Substitutions in a minibinder against a nuclear transport factor 2 family protein

Our target is a nuclear transport factor 2 family protein from Burkholderiales: MALYLIPMLFSSLLFSSNFALAQTAKAEDVSSIEGIMKAYYEVVSGPANTPRDIARDLSLHHPKAQIFPLMHDKNGKPELLVFSIKEFHEWGKPVYDAGFYENEVKRTVTSFGQTFHVWSTYETRTTPNDPVVGRGINNIQLYFDGQRFWILSETWDSERPNNPMPK

The starting binder has 65 residues: PHFSYKFMLKASEKVLKSEADRITDLILNGDLDDPETREQIEKSQENFEKTGETFKKVAKILLED

This is the structural model for those sequences.
């Protein structure tokens, strides 16, 4: 009788290395629109070759939340992508590895009951000391469950030729 | 956060150059008997490959009519 021990261990190690676990949300991150928007920008910002805090980012979002990057080809034709939070971090990893900072310059919040829409104007840079390299508006949908805020979805568009920033 | 395809191409290029330089330095100047050196080479090679796939995909999108 032969024992088949070694190949199974190698396979299980590969699977376990691919999962990030959500953390318990920090109260300050999820107790107010101001807090969750601050955390939102902090989790995507950082220097080159520095891992982003995926667990913190997951903690801001509903488990079923989706991110909808609106991309444009060279002719301006739109393509809408759809990601989970984990998929977005995988897809965007080269940007984070190159260095990426995003900050809010203006916010408008509308709400009814326990539902909220945040219209958040952003600027992007590759280092904090570089000139702005991108501008746009994040459209962020949230709800308040009675205890905390949850991000449900995000999409955005950006300043481009024929799409200037609004006044 | 907004990532244009042009921005992703430039970011991927920067990362590919950085990883290639790091791999070259580790192989030529590192202690190849040290398991930590070999692990760092493997991690950089993996990131180079994954970033290379992103670069090729984005370049193809930007070249399409």
């Amino acid at each position: 009788m032969a024992l088949y021990l070694i190949p199974m261990l190698f396979s299980s190690l590969l699977f376990s290395s691919n999962f990030a676990l959500a953390q318990t949300a920090k109260a300050e991150d999820v107790s107010s629109i101001e807090g969750i928007m601050k955390a939102y920008y902090e989790v995507v910002s950082g220097p080159a070759n520095t891992p982003r805090d995926i667990a913190r980012d997951l903690s801001l979002h509903h488990p079923k939340a989706q991110i909808f990057p609106l991309m444009h080809d060279k002719n301006g034709k739109p393509e809408l992508l759809v990601f989970s939070i984990k998929e977005f971090h995988e897809w965007g990893k080269p940007v984070y590895d190159a260095g990426f900072y995003e900050n809010e310059v203006k916010r408008t919040v509308t709400s009814f009951g326990q539902t909220f829409h945040v219209w958040s104007t952003y600027e992007t840079r590759t280092t904090p000391n570089d000139p702005v390299v991108g501008r746009g508006i994040n459209n962020i949908q949230l709800y308040f469950d009675g205890q905390r805020f949850w991000i449900l979805s995000e999409t955005w568009d950006s300043e481009r030729p024929n799409n200037p920033m609004p006044k | 956060p907004h990532f244009s395809y042009k921005f992703m191409l430039k970011a991927s290029e920067k990362v590919l150059k950085s990883e290639a330089d790091r791999i070259t330095d580790l192989i030529l100047n590192g202690d190849l008997d040290d398991p930590e050196t070999r692990e760092q080479i493997e991690k950089s090679q993996e990131n180079f490959e994954k970033t290379g796939e992103t670069f090729k995909k984005v370049a193809k999108i930007l070249l399409e009519d």

The site combines a helical stretch of the target, from Phe88 to Ala98, with nearby loops and strands bearing Phe100, Tyr122 and Trp156. The binder meets it with an N-terminal loop and two helices, while its tail lies near target Lys74. All the complexes here are models, so both structures and binding outcomes are computed, not measured. Each variant is compared with the parent, the best design so far, and the contact partners I name are always the target's.

We begin with leucine 63 to lysine, in the binder's second helix, where the leucine grazes Lys74. The variant is predicted to be indistinguishable from the parent. The lysine finds no steady partner, and the old contact was probably too marginal to matter.

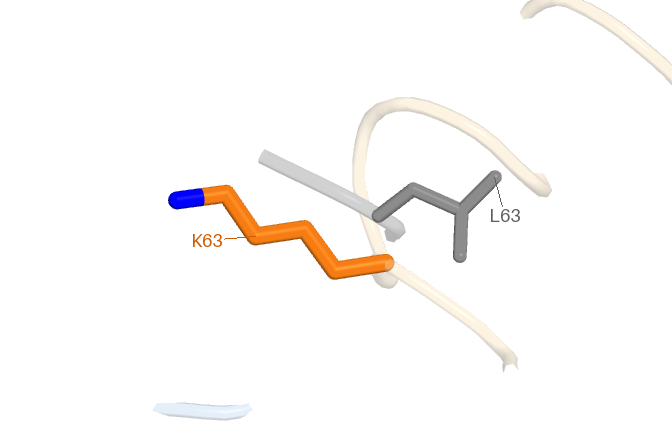
Leucine 63 to lysine, with no target residue near enough to draw; in close-ups, old side chains are gray, new ones orange and target residues blue. Dashes in these pictures mark polar contacts in a single prediction; the text counts only contacts that most of the models share.

Now take phenylalanine 3 to lysine, phenylalanine 7 to tryptophan and asparagine 47 to aspartate. Binder Phe3 nestles among Phe88, Trp91, Gly92, Val95, Tyr96 and Phe100. Phe7 rests on Val95 and Phe100, and Asn47 hydrogen-bonds to Lys93 and Asp97. With these substitutions, we expect far weaker binding. No reliable pose emerges. Burying a charge in an aromatic pocket is one plausible cause, and placing aspartate beside Asp97 is another.

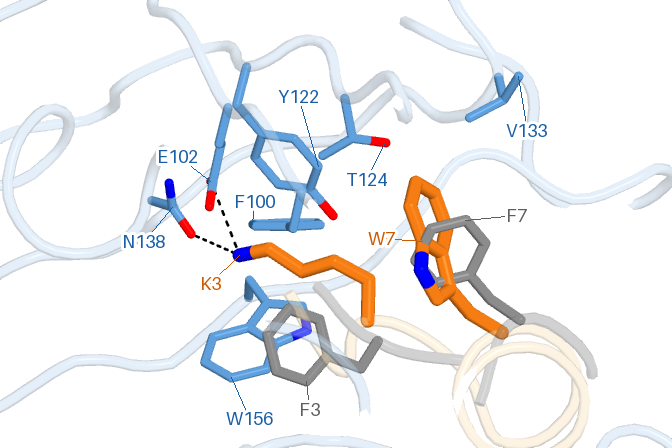
Phenylalanine 3 to lysine and phenylalanine 7 to tryptophan, with target Phe100, Tyr122 and Trp156.

Next comes phenylalanine 7 to tryptophan alone, over Val95 and Phe100. The modelled grip stays about as it was. The larger ring also reaches Thr124, Arg125 and Val133, but binder Pro1 loses its backbone hydrogen bond to Trp156, perhaps offsetting that. Tryptophan alone therefore cannot explain the previous result.

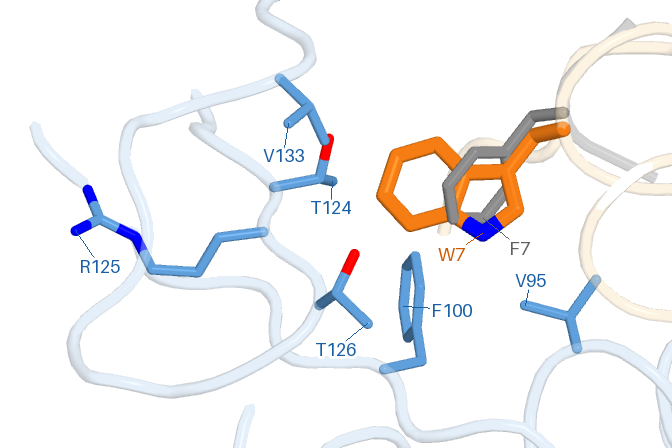
Phenylalanine 7 to tryptophan, with target Val95, Phe100, Thr124, Arg125 and Val133.

Valine 15 to arginine is paired with aspartate 65 to arginine. The valine sits against Pro94, Asp97 and Ala98, and the aspartate forms a salt bridge with Lys74. This pair is predicted to lower affinity sharply. The binder has no dependable placement. Arginine may crowd the target helix at 15, repel Lys74 at 65, or both.

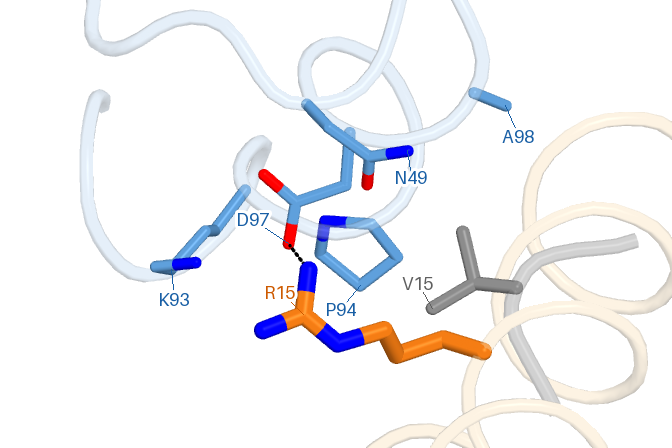
Valine 15 to arginine, with target Pro94, Asp97 and Ala98.

Consider serine 4 to threonine, in the N-terminal loop, where serine brushes Met71. Here, predicted binding improves. Threonine lightly touches Met71 and Ser158, while binder His2 shifts its packing from Ser158 to Thr124. The branched side chain may help shape the loop. This becomes the parent.

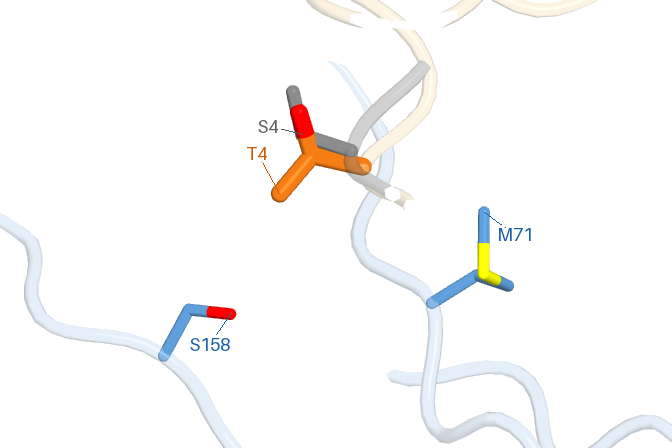
Serine 4 to threonine, with target Met71 and Ser158.

We move to histidine 2 to isoleucine with glutamate 64 to glutamine. Binder His2 lies against Tyr122, Thr124 and Gly134, hydrogen-bonding to Ser158 and, through its backbone, to Glu102. Glu64 just reaches Lys74. The variant is predicted to bind more loosely than the parent. Isoleucine keeps the packing but neither hydrogen bond, while the glutamine still skims Lys74. Isoleucine may seat the loop less well.

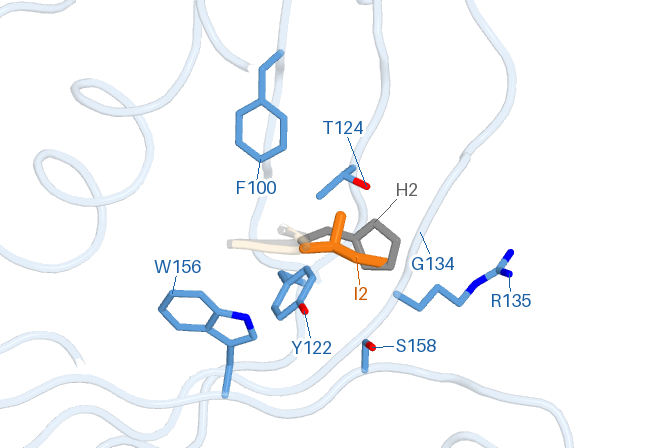
Histidine 2 to isoleucine, with target Tyr122, Thr124, Gly134 and Ser158.

The next variant combines alanine 11 to glutamate, serine 12 to glutamate and leucine 63 to phenylalanine. The alanine rests on Val95, while the serine and leucine graze Pro94 and Lys74, respectively. We expect this binder to hold much less tightly. The glutamates press against Pro94, Val95 and Ala98, and Phe63 remains peripheral. Binder Lys14 and Asn47 lose hydrogen bonds to Ala98 and Lys93. Long acidic side chains on this nonpolar patch plausibly disturb the helices' fit.

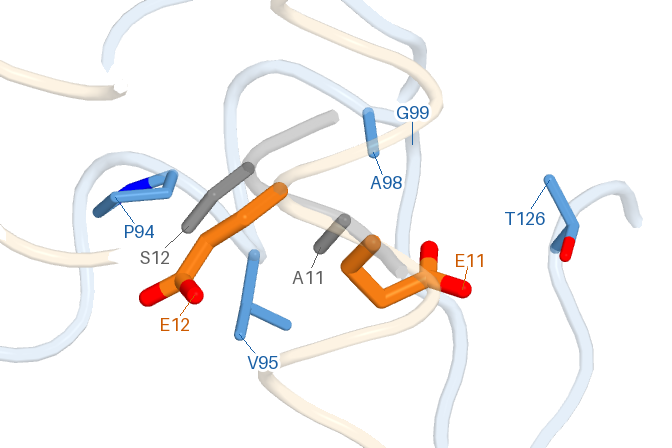
Alanine 11 and serine 12 to glutamate, with target Pro94, Val95 and Ala98.

Now we have histidine 2 to phenylalanine with valine 58 to leucine. The histidine lies along Tyr122, Thr124 and Gly134, and the valine has no steady target partner. The computed grip tightens. Phe2 keeps that packing and the backbone bond to Glu102, and rests against Ser158 without hydrogen-bonding. Leu58 stays off the target, while binder Met8 gains Val95. Either substitution could be responsible, and both carry forward.

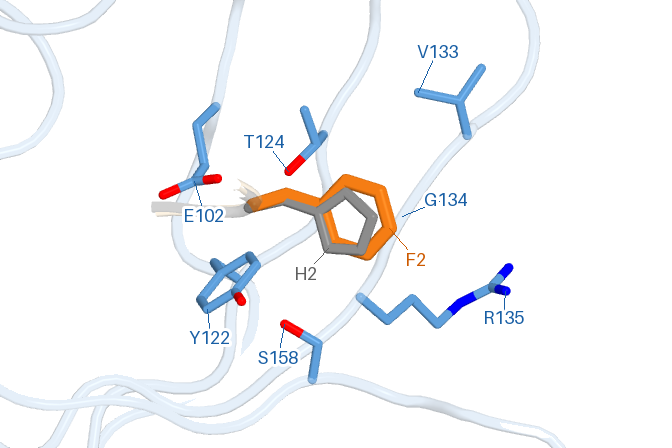
Histidine 2 to phenylalanine, with target Glu102, Tyr122, Thr124 and Ser158.

Phenylalanine 48 to tyrosine changes a second-helix residue with no lasting target contact. It is predicted to preserve affinity. Tyrosine makes no such contact either, so its hydroxyl presumably has little to influence.

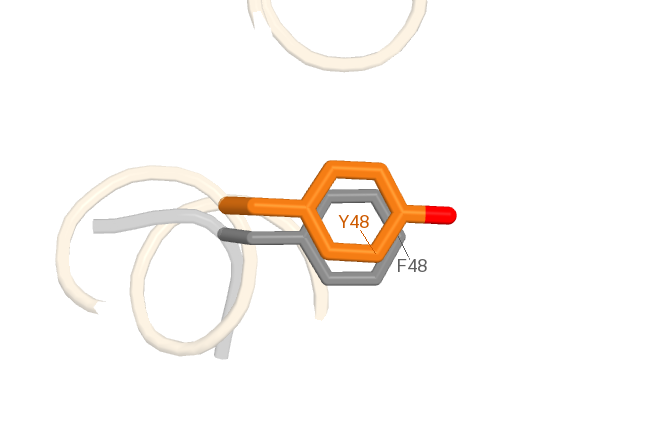
Phenylalanine 48 to tyrosine, with no target residue near enough to draw.

Take phenylalanine 3 to arginine, alanine 11 to leucine and lysine 14 to leucine. Binder Phe3 fills the aromatic pocket, Ala11 touches Val95, and Lys14 lies on Ala98, hydrogen-bonding to its backbone. Predicted binding worsens greatly. No pose can be trusted. A charge at position 3 is again suspect, though added bulk at 11 or removal of the lysine's bond could contribute.

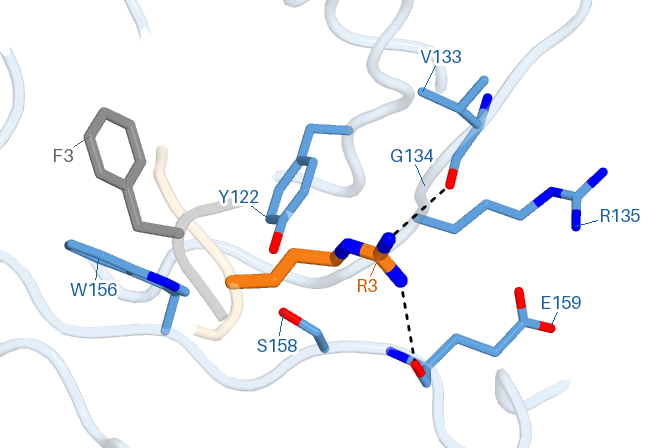
Phenylalanine 3 to arginine, with target Tyr122, Trp156 and Ser158.

Then come lysine 6 to glutamate, phenylalanine 55 to tyrosine and leucine 63 to tyrosine. Only the leucine has a steady target contact, now a backbone hydrogen bond to Lys74. This variant is expected to bind more tightly than the parent. Glu6 and Tyr55 stay off the target, Tyr63 merely brushes Lys74, and binder Ile61 settles against Asp73. These contacts hardly explain the gain. All three substitutions enter the parent.

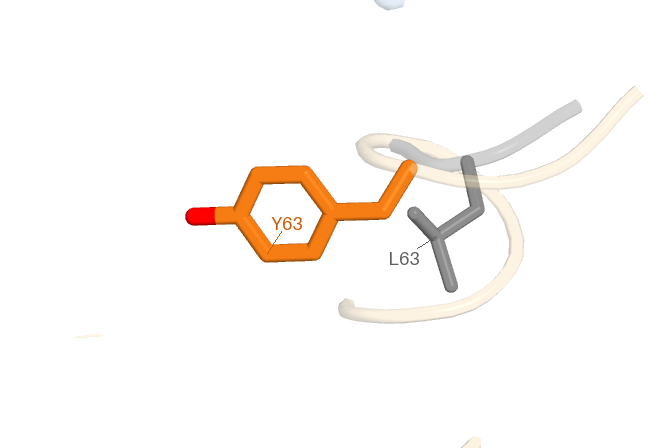
Leucine 63 to tyrosine, with no target residue near enough to draw.

Leucine 62 to valine shortens a side chain that skims Lys74. We expect binding to be about as tight. Valine makes the same glancing contact, suggesting that size matters little here.

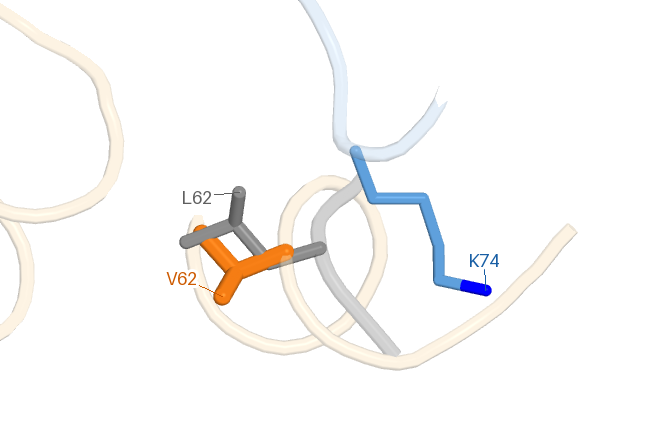
Leucine 62 to valine, with target Lys74.

Next are proline 1 to alanine, phenylalanine 3 to tyrosine and leucine 62 to glutamate. Binder Pro1 touches Phe88, Phe100 and Trp156, with a backbone bond to the last. Phe3 occupies its pocket, and Leu62 grazes Lys74. The modelled grip loosens greatly. Alanine keeps only the packing against Trp156, tyrosine hydrogen-bonds to Tyr96 but leaves Phe100, and glutamate has no steady partner. Lost nonpolar packing probably outweighs the new bond, though we cannot apportion the blame.

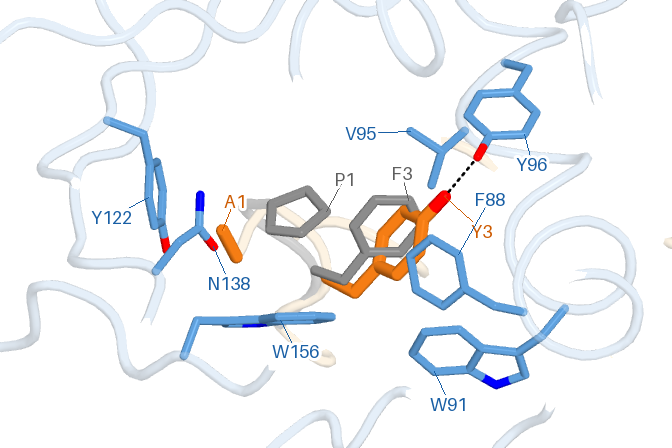
Phenylalanine 3 to tyrosine and proline 1 to alanine, with target Phe88, Trp91, Tyr96 and Trp156.

We turn to tyrosine 5 to histidine, lysine 14 to glutamate and leucine 62 to isoleucine. The tyrosine lies against Met71 and His72 and hydrogen-bonds to Glu79, the lysine holds Ala98, and the leucine brushes Lys74. The combination is predicted to lower affinity. His5 keeps Met71 and bonds to the His72 backbone but loses Glu79, while Ile62 stays marginal. Glu14 scarcely reaches Ala98 and, unlike lysine, cannot donate a hydrogen bond to its carbonyl. Either lost bond could matter.

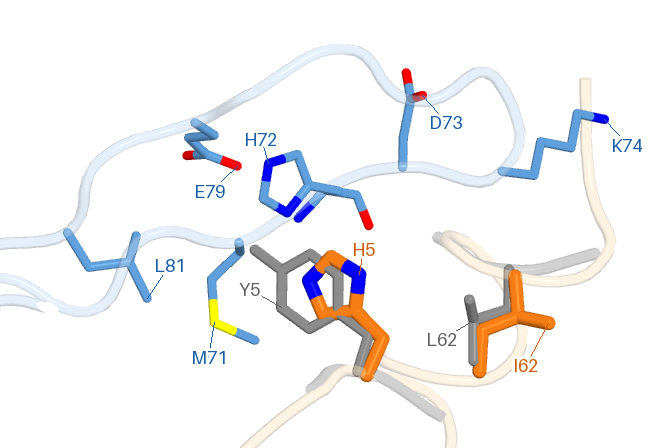
Tyrosine 5 to histidine and leucine 62 to isoleucine, with target Met71, His72, Lys74 and Glu79.

Phenylalanine 2 to histidine restores the original ring beside Tyr122, Thr124, Gly134 and Ser158. Predicted binding holds. Histidine regains its hydrogen bond to Ser158 and keeps the backbone bond to Glu102, while binder Phe3 gains contact with Trp156. Either flat ring seems to serve, so we cannot simply credit the earlier gain to phenylalanine.

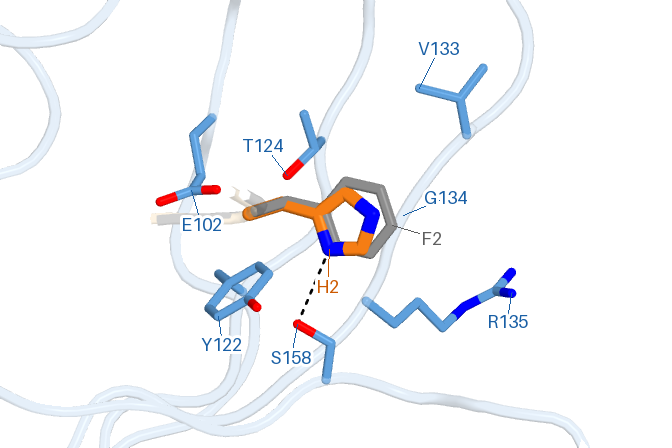
Phenylalanine 2 to histidine, with target Glu102, Tyr122, Thr124 and Ser158.

Glutamate 64 to phenylalanine alters a tail residue whose backbone now hydrogen-bonds to Lys74. The prediction is essentially indistinguishable from the parent's. The bond survives, presumably because it does not use the side chain.

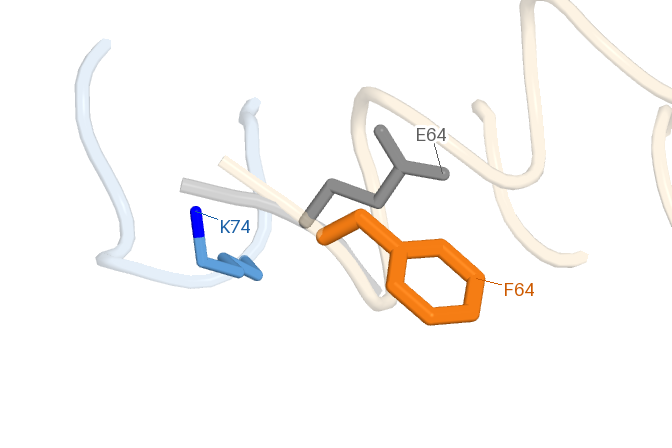
Glutamate 64 to phenylalanine, with target Lys74.

Glutamate 64 to glutamine removes the charge from that same partner of Lys74. We expect an equally tight hold. Glutamine only grazes the lysine, so even the backbone bond looks dispensable. That points to isoleucine 2 as the likelier problem in their earlier pairing, although the parent has since changed.

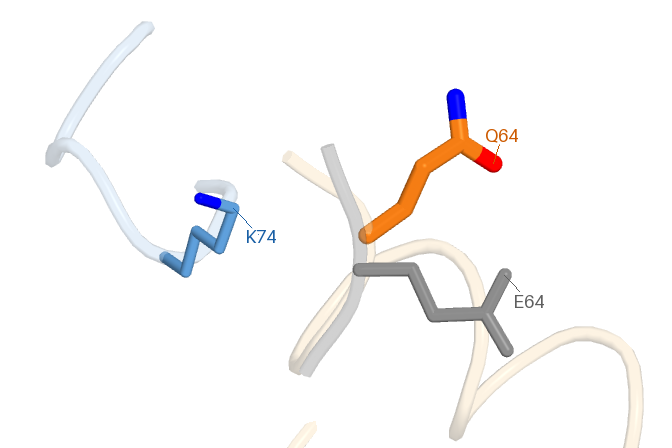
Glutamate 64 to glutamine, with target Lys74.

Now consider phenylalanine 3 to arginine with phenylalanine 7 to histidine. Binder Phe3 sits in the aromatic pocket, and Phe7 spans Val95, Phe100, Thr126 and Val133. The computed grip is far looser. Arginine leaves the pocket, forming a salt bridge with Glu102 and a hydrogen bond to Asn138, while binder Phe2 moves over to Phe88, Trp91 and Gly92. His7 retains only Val95 and Phe100. The new polar contacts apparently cannot repay the rearranged loop and reduced packing.

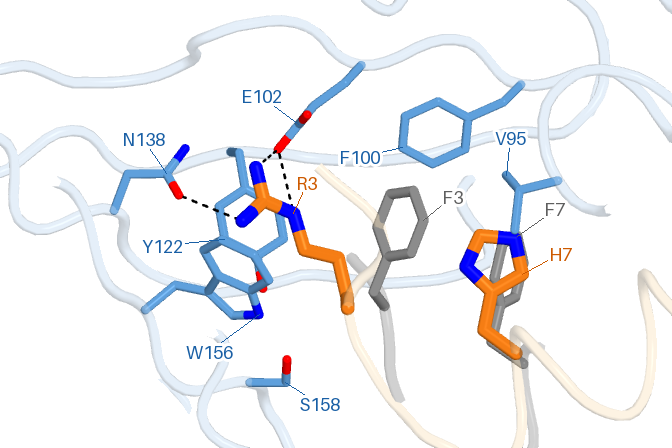
Phenylalanine 3 to arginine and phenylalanine 7 to histidine, with target Phe100, Glu102, Asn138 and Trp156.

The best design, predicted to bind far better than the start, carries Phe2, Thr4, Glu6, Tyr55, Leu58 and Tyr63: PFFTYEFMLKASEKVLKSEADRITDLILNGDLDDPETREQIEKSQENFEKTGETYKKLAKILYED

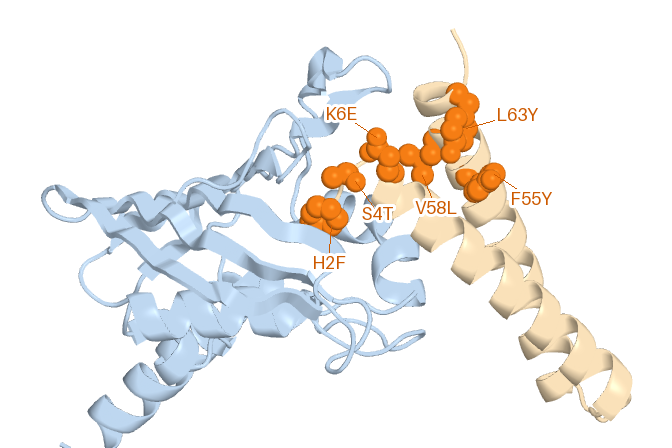
The whole final complex, with the target pale blue, the binder pale orange and side chains that differ from the start as orange spheres.

So what does this target want? The predictions favor a binder loop with proline at 1, phenylalanine or histidine at 2, phenylalanine at 3 and threonine at 4. Every variant replacing Phe3 fares far worse, although none changes it alone. They also favor a large aromatic at 7, and keeping the compact Ala11 and Val15 against the target helix. The binder's Tyr5, Lys14, Asn47 and Asp65 supply polar contacts worth retaining, again judging from combined substitutions.

Binder positions 48 and 62 to 64 appear tolerant, and some predicted gains accompany substitutions that hardly touch the target. Above all, the models argue against putting charge into the aromatic pocket, or long charged side chains against target Pro94, Val95 and Ala98.